Engineer: The target is a bacterial GNAT family acetyltransferase: MQIKPCTLLDDKTISELIEIWDKAVRSSHFFLSEKDIAFFKPLICNQYFKAVKLFVIHDEYNKIAAFLGLSDHMVEMLFVHPAQQGKGYGSALLEFAYTKKGIGRVDVNEENQQGLNFYLNKGYEIIGRDEFDPQRKAFPILHLKKA

The starting design is a 94-residue minibinder: NSSSSISEEDREAIIAELEELRRSMGSMSLEETLDAMLRILATALSRARDQDSLDAQTIRTYMKLARRLKRSPRATYEHVMFVYELIYLYFLAR

Predicted complex (target, then binder):
């Protein structure tokens, strides 16, 4: 599994990236209609992919299977083709962001036990918790850092 | 005179408000977060000089999504963060 910078955004590359975005958002984002997705595709292709530093994983057929978009301080995009899930691509991209780019902070909702256990099993430590006001009934965010 | 719908100064102010919202989200309910996003988007829409522009259309679409999430008992922080990131990257990229 090799992670490569995506420095050339030719038509073929953009088509593969937007295919992943399209399939991923359709599978997990119930609130997006067909018209919403069609509206966003040109914006994603022409603006969003250019606003981040992109890194990709190719499958055994040399097609892009997953991608990561980074700003200077954060993971801004992380998408895995739905047909390629369960192969560790998302975990590998997150580890790459930490080990190679120094982005080792993640926030997780305290009530998301599966997400929290995933990061704890990857060696993240709880370093803080957002202040909770019970009268506002907020869902606290745990701040995690890879040790 | 090509209409640039939102000035650079207004775009920077919108980005600053979005960044402040991100820092505060952990102490906010989902509804409070969505309301804050809607207020920021309403301000951004009021600053668009051309209400038929791509900027105005995009802002209205984000407001529609935020309202849809606010009405949904299925909305999660992950759904809200997806919409937040779309908004943030839109203003950051422009």

Where do they meet?

Analyst: Mainly along binder helices 3 and 4. They cover an aromatic patch on the target, including Trp21, Phe31, Phe39, Phe40 and Tyr48, bordered by polar residues such as His29, Glu76 and Asn109. All structures and binding effects here are computed rather than measured, and may be mistaken.

Engineer: Would H79M+L89M change how the starting design binds?

Analyst: Yes, predicted binding is far weaker. Binder His79 lay against target Phe30 and Phe31, and binder Leu89 against Tyr48, Glu76 and Met77. The methionine variant cannot be placed reliably, so contacts offer no explanation.

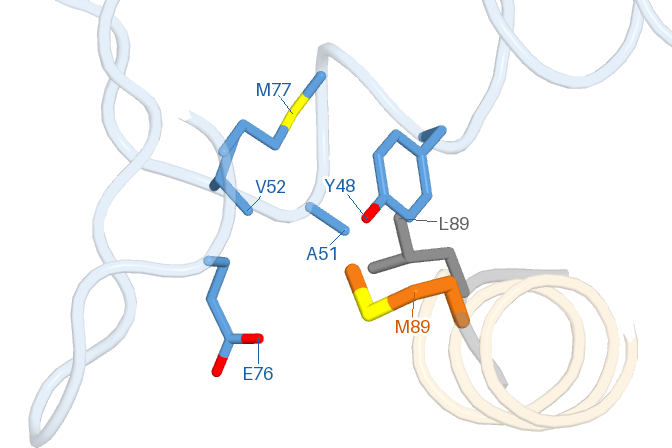
L89M beside target Tyr48, Glu76 and Met77, with the old side chain gray, the new one orange and target residues blue. Dashes in these pictures mark polar contacts in a single prediction; some don't hold up in repeat predictions, and the text doesn't count them.

Engineer: After S72L+V83L, does it bind more or less avidly?

Analyst: Less avidly, the prediction suggests. Binder loop residue Ser72 touched target Phe30, and Val83 in helix 4 touched target Phe31. Larger leucines might crowd these rings, but no dependable pose shows it.

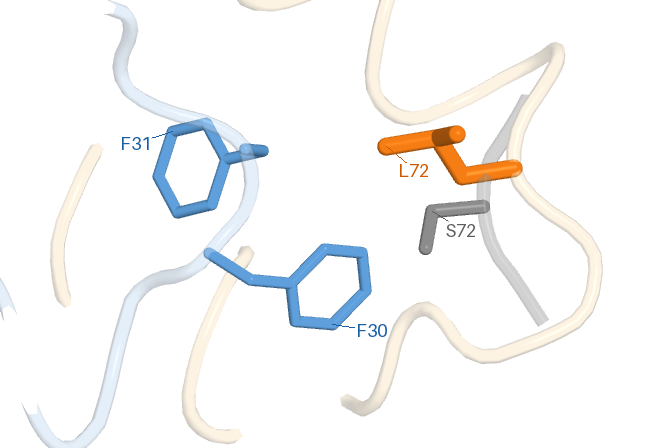
S72L beside target Phe30 and Phe31.

Engineer: Is binding preserved, improved or reduced following T58L+R74A?

Analyst: Reduced, as modelled. In helix 3, binder Leu58 keeps target Phe39 and adds Leu43, while binder Ala74 still touches Phe30. These contacts don't explain the loss.

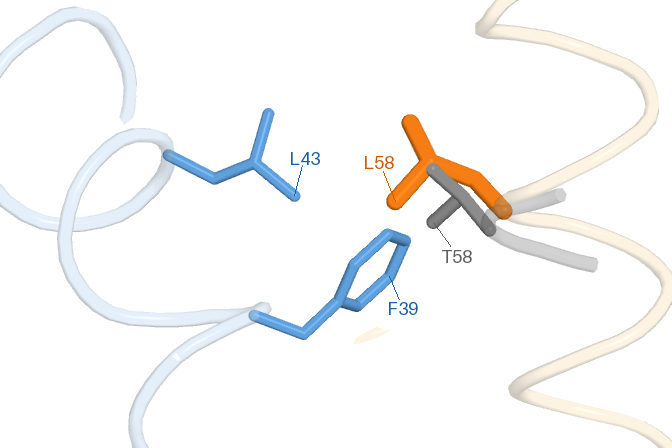
T58L beside target Phe39 and Leu43.

Engineer: What is the expected outcome of Y77G+Y90H?

Analyst: Probably improved binding, making this the baseline. In helix 4, glycine gives up most of Tyr77's contact with target Asn109. Binder Tyr90 rested on target Leu43 and Tyr48; the smaller histidine keeps Tyr48 and hydrogen-bonds to it, which may suit that ring's hydroxyl. Binder Arg22 also gains a salt bridge to target Asp107. Neither substitution can be credited alone.

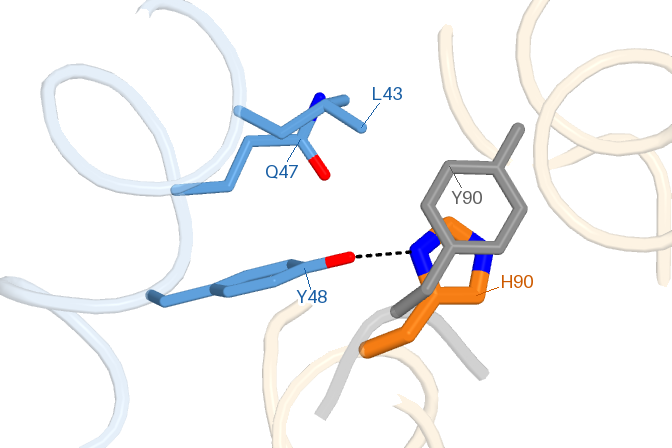
Y90H beside target Leu43, Gln47 and Tyr48.

Engineer: Does F82Y+L89H reduce binding?

Analyst: Yes, a large reduction is predicted, with no trustworthy pose. Binder Phe82 nestled among target Trp21, Val25, His29, Phe31 and Leu32, and binder Leu89 against Tyr48 and Met77. Burying polar groups in these largely hydrophobic surroundings may be costly.

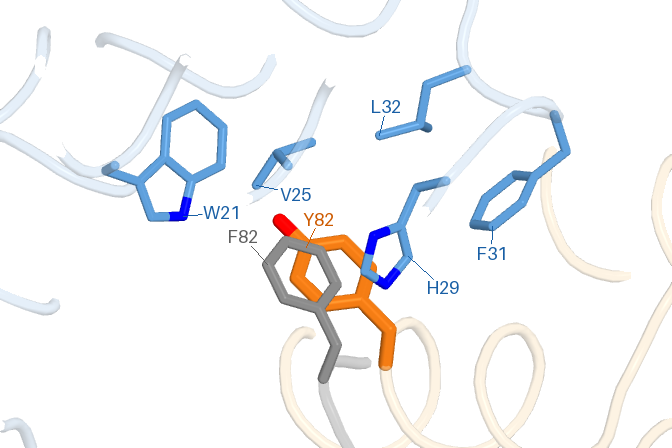
F82Y beside target Trp21, Val25, His29, Phe31 and Leu32.

Engineer: Would S29Q+L92I bind any differently from the baseline?

Analyst: No, essentially no differently in the prediction, so neither is kept. Binder position 29 only grazes the target loop around Arg136 either way, and Ile92 meets target Ala51 as leucine did.

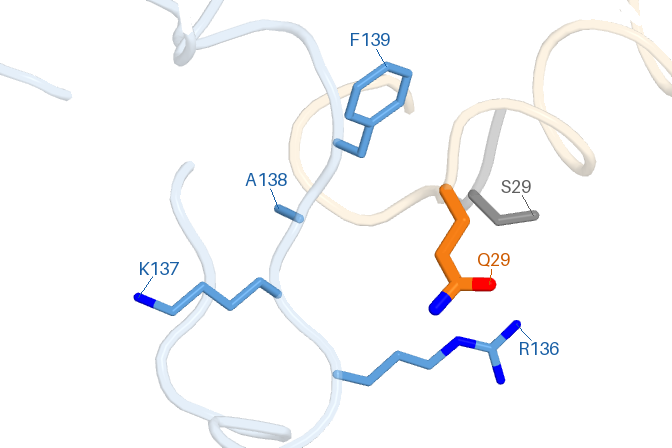
S29Q beside target Arg136, Lys137, Ala138 and Phe139.

Engineer: After H79V+L86F, is binding more or less avid?

Analyst: Less avid, by the prediction. Binder Val79 loses histidine's hydrogen bond to the target Ser28 backbone and most of its aromatic packing. Binder Phe86 reaches target Trp21 and Ile44 as well as Phe40 and Tyr48, but the pose shifts and binder Leu54 loses its packing. Either substitution could be responsible.

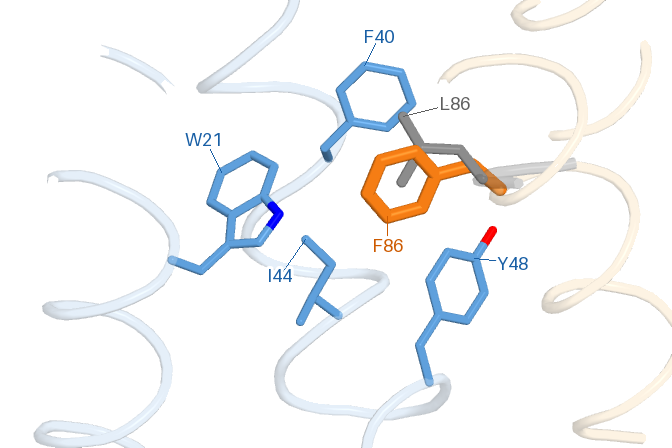
L86F beside target Trp21, Phe40, Ile44 and Tyr48.

Engineer: Does R22N+A93Q preserve, improve or reduce binding?

Analyst: It reduces computed binding. In binder helix 1, Arg22 formed salt bridges with target Glu76 and Asp107 and lay against Met74. Neutral asparagine manages only hydrogen bonds to Asp107 and His143. Binder Gln93 adds a hydrogen bond to target Gln47, but the lost charge pairing may outweigh it.

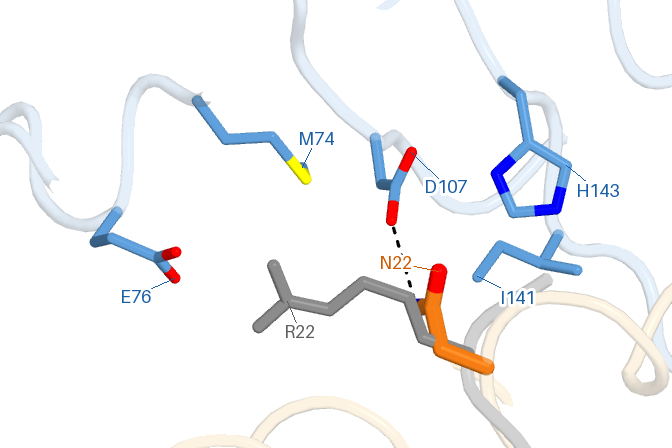
R22N beside target Met74, Glu76, Asp107 and His143.

Engineer: What should we expect from E78L+M81I?

Analyst: Probably unchanged binding, though in a different modelled pose. Binder position 78 trades target Asn112 for Phe31, Leu32, Phe40 and Phe139. Position 81 keeps target Ile141 but swaps Asp107 and Val108 for Phe132. The added hydrophobic contact brings no evident advantage, and the baseline stays.

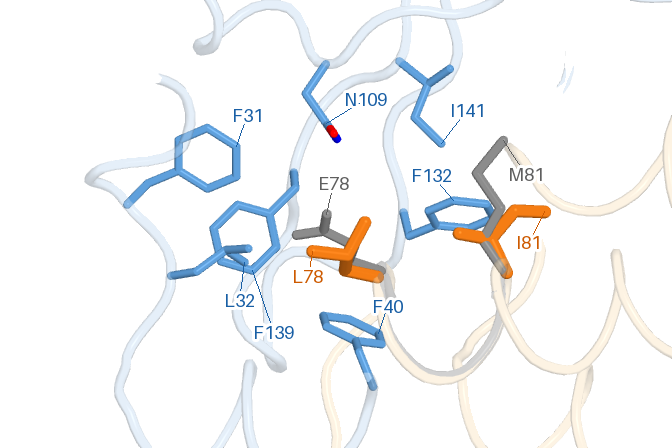
E78L+M81I near target Phe31, Phe40, Phe132 and Ile141, with the old binder laid onto the new pose.

Engineer: Does L69M+H79D reduce binding?

Analyst: No, predicted binding rises greatly, and this becomes the baseline. Binder Met69 packs against target Phe31, as leucine did. Binder Asp79 exchanges histidine's contacts for a hydrogen bond to target His29, a plausible partner for a carboxylate. Binder Ser72 and Ala75 also settle onto Phe31. This round doesn't separate the two substitutions.

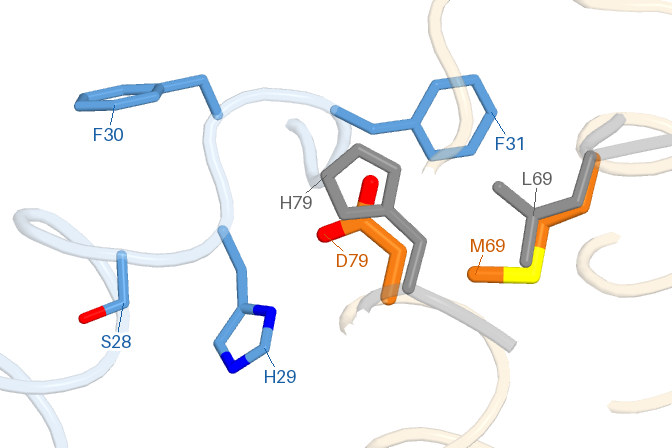
L69M+H79D beside target Ser28, His29, Phe30 and Phe31.

Engineer: Would T58L+Y62T make any difference?

Analyst: Yes, modelled binding is far weaker. In helix 3, binder Tyr62 covered target Phe39 and Phe40 and hydrogen-bonded to Tyr48; the short threonine scarcely reaches Phe40. Binder His90 also loses its hydrogen bond to Tyr48. Removing the ring probably hurts, though binder Leu58, which trades target Leu43 for Phe40, appeared in an earlier losing pair too.

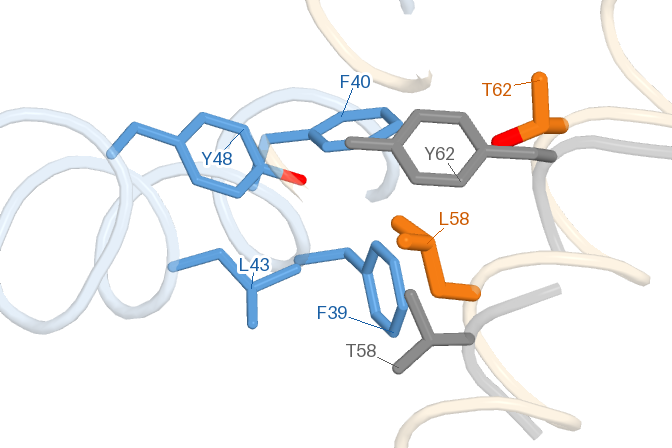
T58L+Y62T beside target Phe39, Phe40, Leu43 and Tyr48.

Engineer: After R22Q+L86F, does it bind more or less avidly?

Analyst: Less avidly, it seems from the prediction. Like asparagine, binder Gln22 hydrogen-bonds to target Asp107 but forfeits both salt bridges, again suggesting that charge matters. Binder Phe86 adds target Trp21, yet has now featured in two losses, so its bulk may contribute.

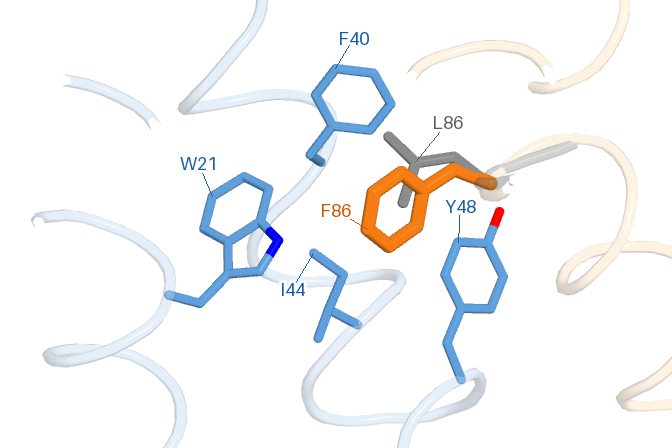
L86F beside target Trp21, Phe40, Ile44 and Tyr48.

Engineer: Is binding preserved, improved or reduced following D79N+H90Y?

Analyst: Greatly reduced, as computed. Binder Asn79 still hydrogen-bonds to target His29 and adds Ser28 and Phe31, but lacks the charge. Binder Tyr90 loses target Tyr48 and merely brushes Gln47, while binder Arg22 lets go of Met74, Glu76 and His143. This suggests Asp79, His90 or both help seat the binder.

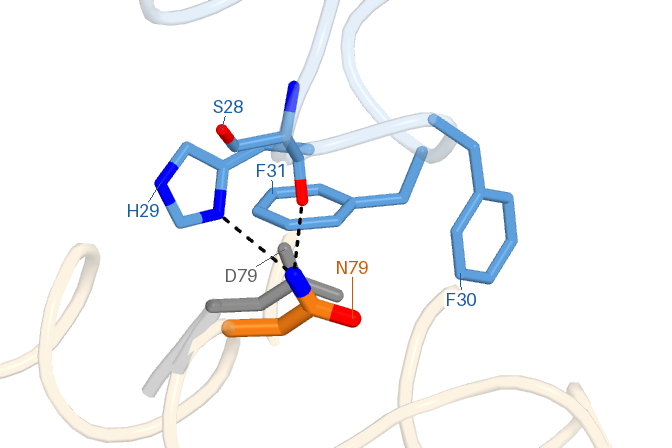
D79N beside target Ser28, His29, Phe30 and Phe31.

Engineer: What is the expected outcome of E78D+E85L?

Analyst: Probably improved binding, and both join the baseline. In helix 4, the shorter Asp78 keeps contact with target Asn109 and the hydrogen bond to Asn112. Binder Glu85 sat against target Glu76, like charge beside like charge. Leucine retains that packing and presumably relieves the repulsion, though its effect isn't isolated.

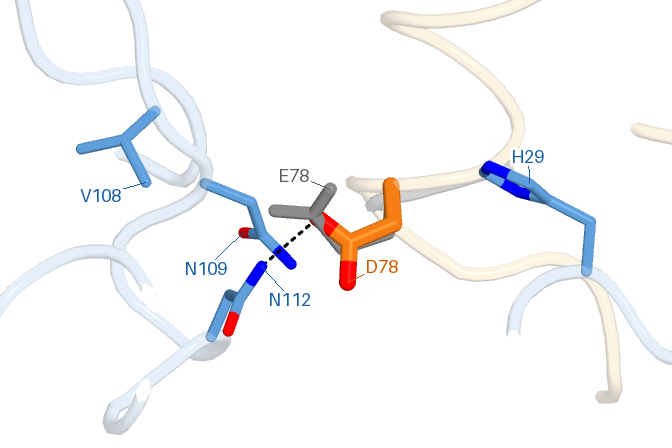
E78D beside target His29, Val108, Asn109 and Asn112.

Engineer: Does L30I+M81Q reduce binding?

Analyst: No, predicted binding holds, and the baseline stays. In helix 2, position 30 moves from target Pro140 to Phe139. Binder Gln81 replaces some of methionine's packing with hydrogen bonds to the target backbone at Asp107 and Asn109, while binder Asp78 loses its bond to Asn112. The gains and losses may cancel.

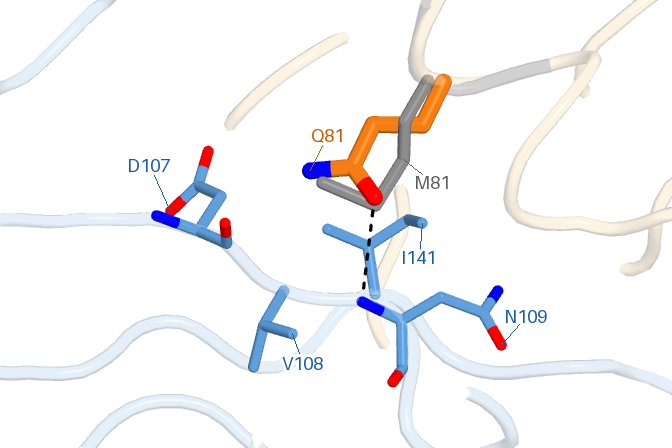
M81Q beside target Asp107, Val108, Asn109 and Ile141.

Engineer: Which design comes out best overall?

Analyst: The one carrying L69M+Y77G+E78D+H79D+E85L+Y90H, predicted to bind far better than the start: NSSSSISEEDREAIIAELEELRRSMGSMSLEETLDAMLRILATALSRARDQDSLDAQTIRTYMKLARRMKRSPRATGDDVMFVYLLIYLHFLAR

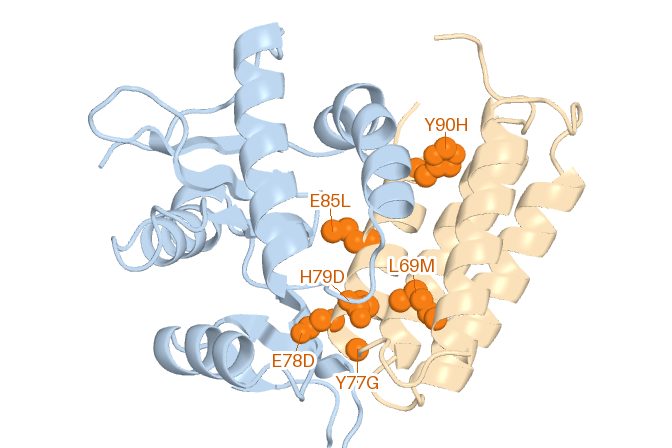
The final complex, with the target pale blue, the binder pale orange and side chains that differ from the start as orange spheres.

Engineer: What does this target want from a binder?

Analyst: The predictions favor a hydrophobic center, with binder Phe82, Leu86 and Leu89 on the aromatic patch, Met69 on target Phe31, and a large ring at position 62. Around it, they favor matched polar partners: binder Tyr62 and His90 for target Tyr48, an aspartate at 79 for target His29, and a positive Arg22 for target Glu76 and Asp107. Position 85 appears better uncharged.

They disfavor variants that put polar groups at 82 and 89, shrink 62, neutralize 22 or enlarge 86, and extra contacts alone guarantee nothing. Because the substitutions came in pairs, each single-position preference remains an inference.